Student: The target is a putative transcriptional regulator from Gammaproteobacteria, with this sequence: MVTNEDRADWHRVDIVAALHKQGLSIRELSVRSGLKPDTLKNALSRAYPKAERIIAEALGLTPETIWPSRYPNGRNTTTNPPSLMN

The starting nanobody is: EVQLVESGGGVVQPGGSLRLSCAASGFTGEIANMYWYRQAAGIERELIASIFSSGRIDYVDSVKGRFTISRDNSENTMYLQMNSLRAEDTGLYYCTALERSLSGPGYYVEFYWGQGTLVTVSS

Predicted complex (target, then binder):
Amino acid sequence: MVTNEDRADWHRVDIVAALHKQGLSIRELSVRSGLKPDTLKNALSRAYPKAERIIAEALGLTPETIWPSRYPNGRNTTTNPPSLMN
Amino acid sequence: EVQLVESGGGVVQPGGSLRLSCAASGFTGEIANMYWYRQAAGIERELIASIFSSGRIDYVDSVKGRFTISRDNSENTMYLQMNSLRAEDTGLYYCTALERSLSGPGYYVEFYWGQGTLVTVSS
């Protein structure tokens, strides 16, 4: 069981372990997603929104649940209310 | 505790059809993603169909066009309709599911396996 109560990013070991409980390696998930085998693991080391979405979907979560530090506004990069005009 | 109960396996001739069912019960969180895996003798098990919490569906190429995954969220039951069965589809078919919780002190995710249901395609 992995928790995200403190809003810390999941440790890379916990991400890999969660995939392994499903019988998947991160390399295998990468290939099934149409990427080179080593591509998805880059999200474990640095911000990579496409890879983050693929991993999160496989885990039934959102990227901001797994990597809160990479999504400081929660859902997306910007959600400013653009209700004003000149 | 989460329990996954599979049914619908059996013996069928090549070209035939079977419908597998998997009912999830005993969960306290949400059953988010559900999957079908299969394992033939002497081979590593294979993820063959996925239905994600978003409703997106994915298949391995070898079953695409022949198998259809579906889900009734109100019953937390998943199905796999298998048509045009071939001998190479013979194997033990596992239902799997992700449970997640969005309530209480934090998120969690757990992954569960059923015990499997046997599909034999032979004349």

What is the site like?

Tutor: It spans helices and neighboring loops. All structures and binding effects here are computed predictions, not experimental results.

Student: Is the design with A32→Y in CDR1 and Y107→S and Y108→D in CDR3 an improvement or a regression?

Tutor: The start has no reliable pose, so its contacts are unknown. The prediction is a regression. This design cannot be placed either, leaving the cause open.

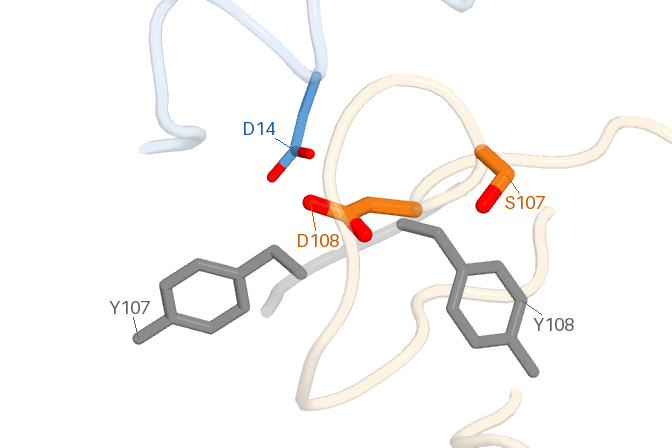
Y107→S and Y108→D near target D14, with old side chains gray, new ones orange and target residues blue. Dashes in these pictures mark polar contacts in a single prediction; only those that persist from model to model count as bonds in the text.

Student: Gain, loss or no change from N33→E in CDR1 with G106→H and Y108→N in CDR3?

Tutor: A predicted loss. CDR1 acquires a negative charge, but no dependable contacts show whether that matters.

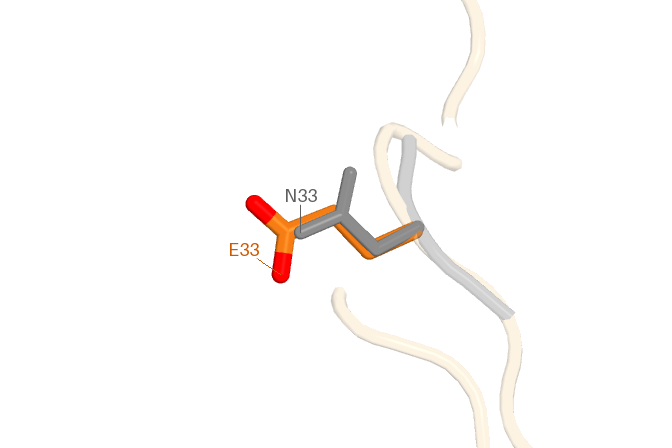
N33→E, with no target residue close enough to draw.

Student: Do F52→K in CDR2 and L98→K in CDR3 hurt or help?

Tutor: They hurt modelled binding. Two lysines may cost hydrophobic packing, though the pose remains uncertain.

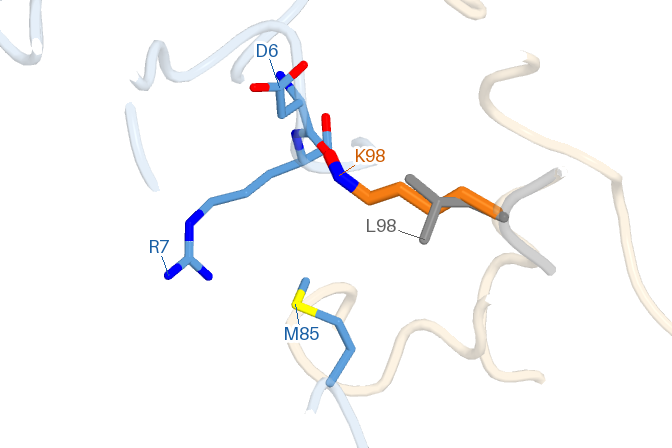
L98→K near target D6, R7 and M85.

Student: Is binding gained or reduced with R56→F in CDR2 and P105→S in CDR3?

Tutor: Reduced, in the prediction. A charge and a rigid proline go together, with no trustworthy pose to interpret.

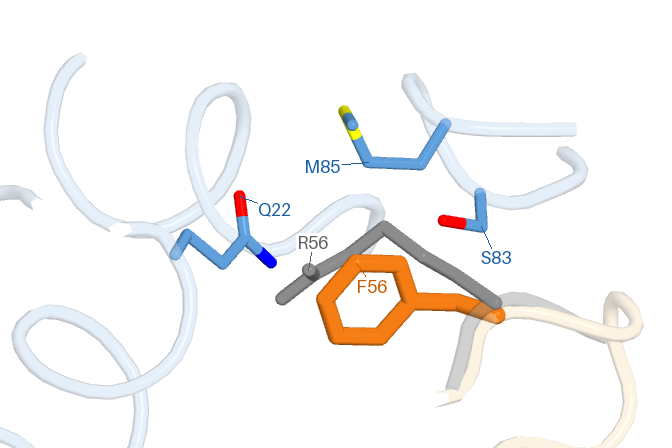
R56→F near target Q22, S83 and M85.

Student: Are N33→R, L98→F and CDR3's R100→I an improvement or a regression?

Tutor: A computed regression, again without reliable contacts to explain it.

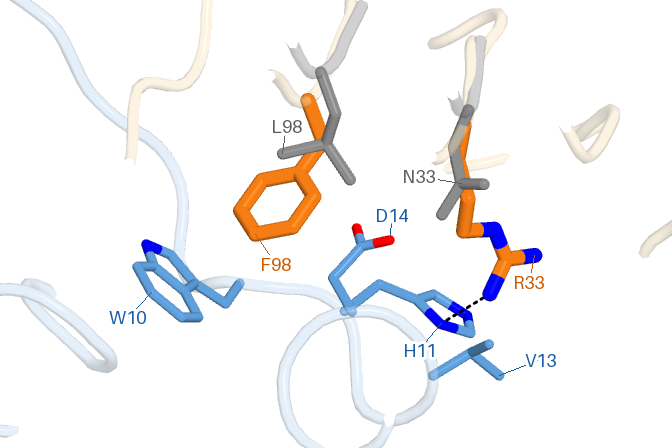
N33→R and L98→F near target W10, H11, V13 and D14.

Student: Gain, loss or no change from R56→Y and Y107→N?

Tutor: A predicted loss, with placement still unresolved. The start remains the incumbent, our best design so far.

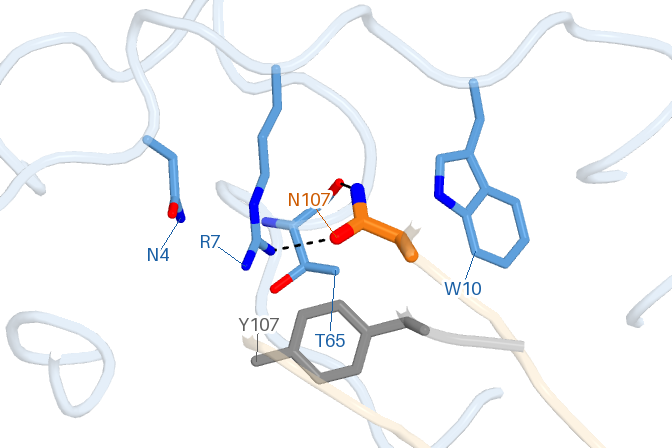
Y107→N near target N4, R7, W10 and T65.

Student: Do CDR2's S53→A and CDR3's G106→R hurt or help?

Tutor: They help predicted binding, making this the incumbent. A credible pose emerges, although neither residue touches the target steadily. Replacing glycine might restrain CDR3, but neither mutation can take sole credit.

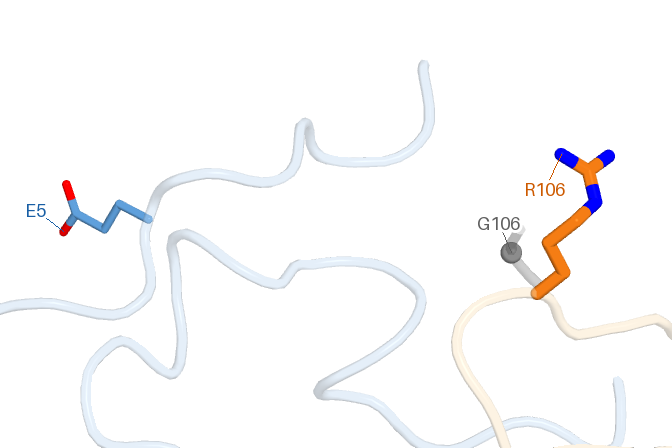
G106→R near target E5.

Student: Is binding gained or reduced with L102→I, Y108→Q and E110→D, all in CDR3?

Tutor: Beforehand, L102 grazes target G60 and L61, and the others lack steady contacts. Modelled binding is gained, and all three carry forward.

Only D110 makes steady contact, a salt bridge to target K21 that its shorter side chain may suit. The pose shifts: binder R100 packs against target L61, R106 meets target W10, and V109 forms a backbone hydrogen bond to target K21. Binder Y35 and Y37 lose hydrogen bonds to the target backbone at A58 and Q22, and L47 leaves target L24. The benefit may come from this whole rearrangement.

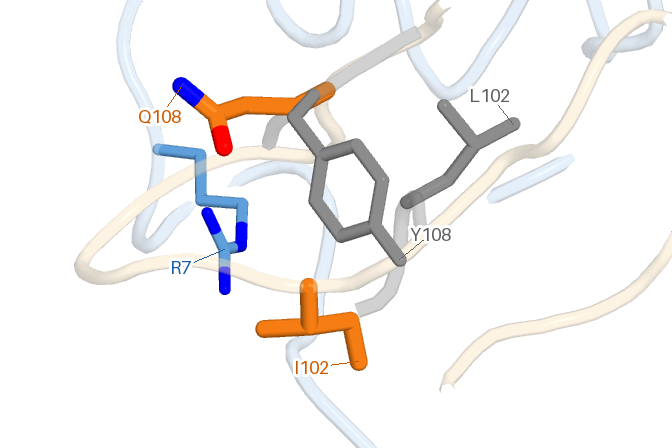
L102→I and Y108→Q near target R7.

Student: Are F52→H and V109→I an improvement or a regression?

Tutor: F52 rests against target E57, while V109 nestles among target A18, L59 and L61 and bonds to K21. The prediction is a large regression, with no reliable pose. Isoleucine may crowd that hydrophobic patch, or the more polar histidine may pack poorly.

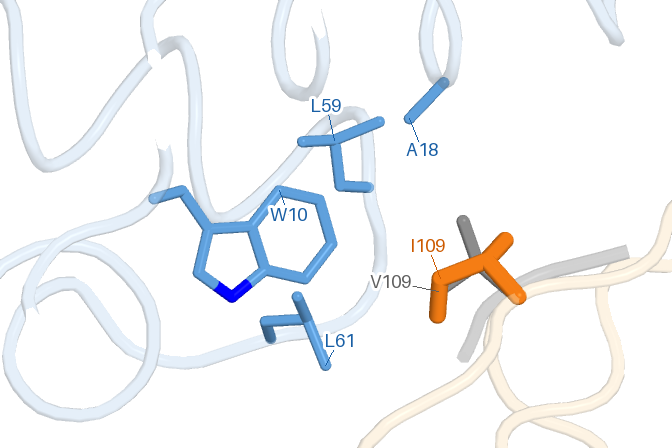
V109→I near target W10, A18, L59 and L61.

Student: Gain, loss or no change from R56→S, P105→G and Q108→Y?

Tutor: Only R56 has a steady partner, forming a salt bridge with target E57. A large loss is predicted. Binder S56 and S54 hydrogen-bond to E57 instead, G105 makes a backbone hydrogen bond to target R7, and R106 leaves target W10. Neutral hydrogen bonds may be poor substitutes for the charge pair.

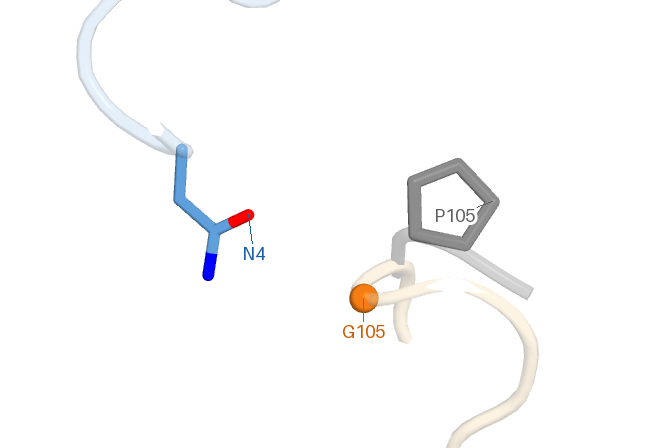
P105→G near target N4.

Student: Do G104→A, R106→Y and F111→L in CDR3 hurt or help?

Tutor: G104 has no steady partner, R106 lies against target W10 and pairs with D14, and F111 covers target K21 and Q22. The mutations hurt modelled binding badly.

Y106 packs against target W10 and D14 and bonds to H11's backbone, but cannot form the salt bridge. L111 keeps its predecessor's partners. Binder Y35 and Y37 regain their bonds to the target backbone, Y35 also bonds to target Q22, and V109 loses its bond to target K21. That lost bond, the missing charge or the smaller residue at 111 could each contribute.

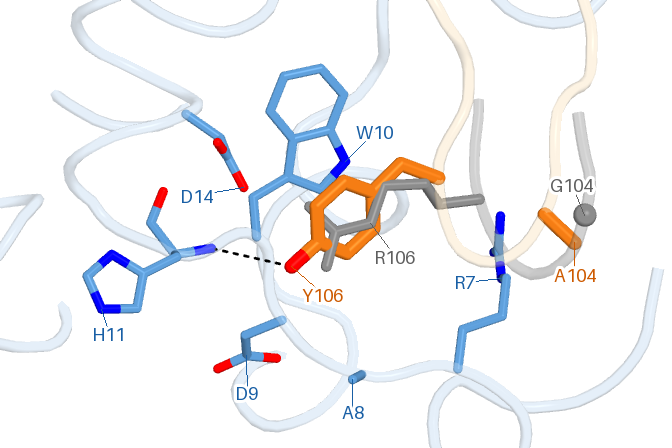
R106→Y and G104→A near target R7, W10, H11 and D14.

Student: Is binding gained or reduced with G104→Q and F111→N?

Tutor: Again, only F111 starts with steady contacts, on target K21 and Q22. Predicted binding is greatly reduced. Q104 finds no lasting partner, while N111 keeps both and adds a hydrogen bond to K21's backbone. The pose shifts, the same Y35 and Y37 bonds appear, and target K21 loses its V109 bond and D110 salt bridge. Perhaps the phenylalanine ring helps hold this stretch of CDR3 in place.

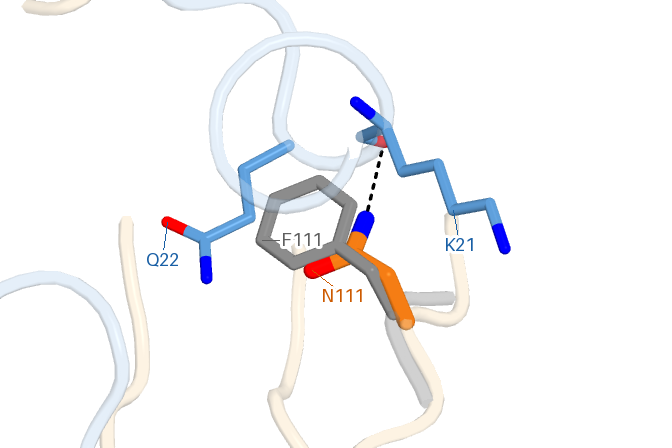
F111→N near target K21 and Q22.

Student: Are CDR1's Y35→R and CDR3's F111→L an improvement or a regression?

Tutor: Y35 just brushes target Q22 and A58, while F111 lies on target K21 and Q22. A severe regression is predicted, and the pose becomes uncertain. Losing the ring at 111 is again a suspect, though arginine at 35 could also fit poorly.

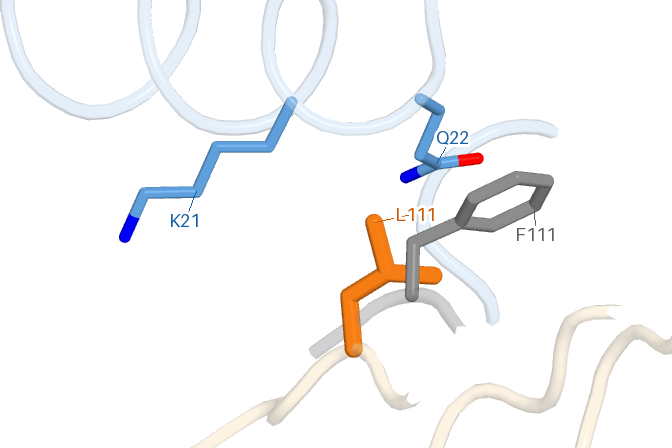
F111→L near target K21 and Q22.

Student: Gain, loss or no change from S101→Y, I102→L and P105→S in CDR3?

Tutor: None of the old residues holds a steady target contact. A gain is predicted, giving a new incumbent with the original leucine back at 102. The pose shifts, but the replacements also lack steady partners, so contacts do not explain the gain.

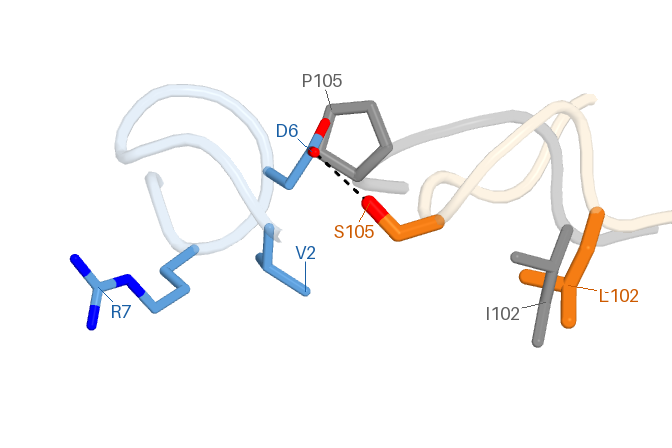
P105→S and I102→L near target V2, D6 and R7.

Student: Do A32→Y and N33→K hurt or help?

Tutor: A32 skims target G60, and N33 hydrogen-bonds to the backbone of target E57. They hurt computed binding greatly, leaving no dependable pose. Larger side chains may not fit so near the target backbone.

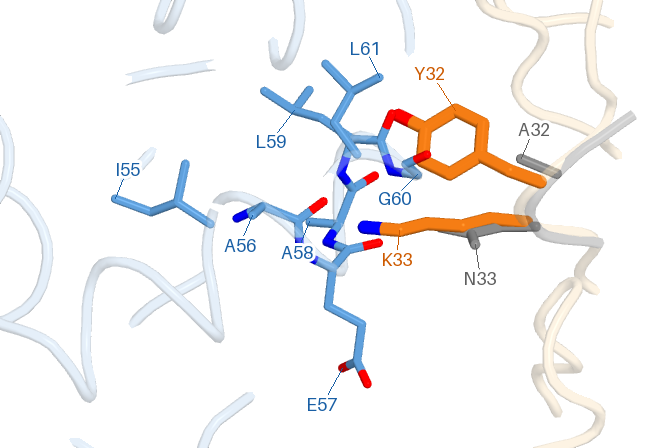
N33→K and A32→Y beside target residues I55 through L61.

Student: Is binding gained or reduced with F52→L, L98→E and R106→G?

Tutor: F52 meets target E57, L98 packs against target Q22 and L59, and R106 now only grazes target W10. Predicted binding is sharply reduced, and placement is unreliable. A carboxylate beside the target's hydrophobic L59 is plausibly costly, though the other mutations may contribute.

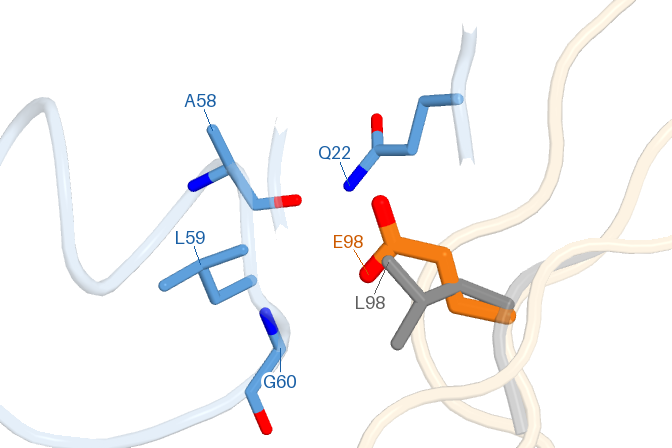
L98→E near target Q22, A58, L59 and G60.

Student: Are F52→Y and S105→G an improvement or a regression?

Tutor: F52 leans on target E57, and S105 has no steady partner. The prediction is neither: the design performs about on par, so the incumbent stays. Y52 still packs against E57, G105 brushes target D6, and V109 loses contact with target A18. Keeping a six-membered aromatic ring at 52 may preserve the fit.

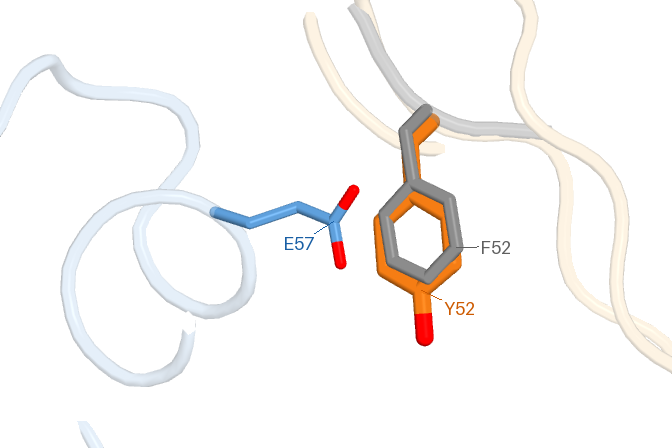
F52→Y near target E57.

Student: Which design is best overall?

Tutor: The incumbent, predicted to bind far better than the start, carries S53→A, S101→Y, P105→S, G106→R, Y108→Q and E110→D: EVQLVESGGGVVQPGGSLRLSCAASGFTGEIANMYWYRQAAGIERELIASIFASGRIDYVDSVKGRFTISRDNSENTMYLQMNSLRAEDTGLYYCTALERYLSGSRYQVDFYWGQGTLVTVSS

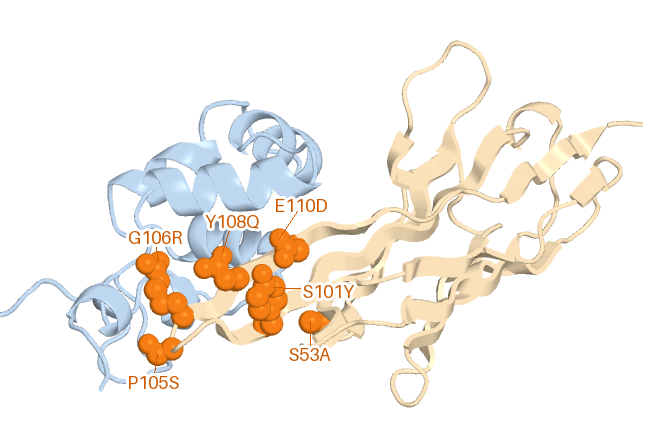
The final complex, with the target pale blue, the binder pale orange and side chains that differ from the start as orange spheres.

Student: What does this target want from a binder?

Tutor: The predictions favor a CDR3 that covers the target's hydrophobic patch and holds its K21. That means compact V109 against target A18, L59 and L61, with a backbone bond to K21, acidic D110 pairing with that lysine, and aromatic F111 over target K21 and Q22. Hydrophobic L98 meets target Q22 and L59. R100 and Y107 pack against target L61, the first also bonding to G60's backbone and the second reaching T65.

Around target E57, they favor a small hydrogen-bonding residue at binder position 33, phenylalanine or tyrosine at 52, and a positive charge at 56. Framework L47 adds packing against target R32.

They disfavor designs with more bulk at binder positions 32, 33 or 109, a charge at 98, or the loss of R56 or F111, even where new hydrogen bonds appear. Because the mutations come in groups, each single-position preference remains an inference.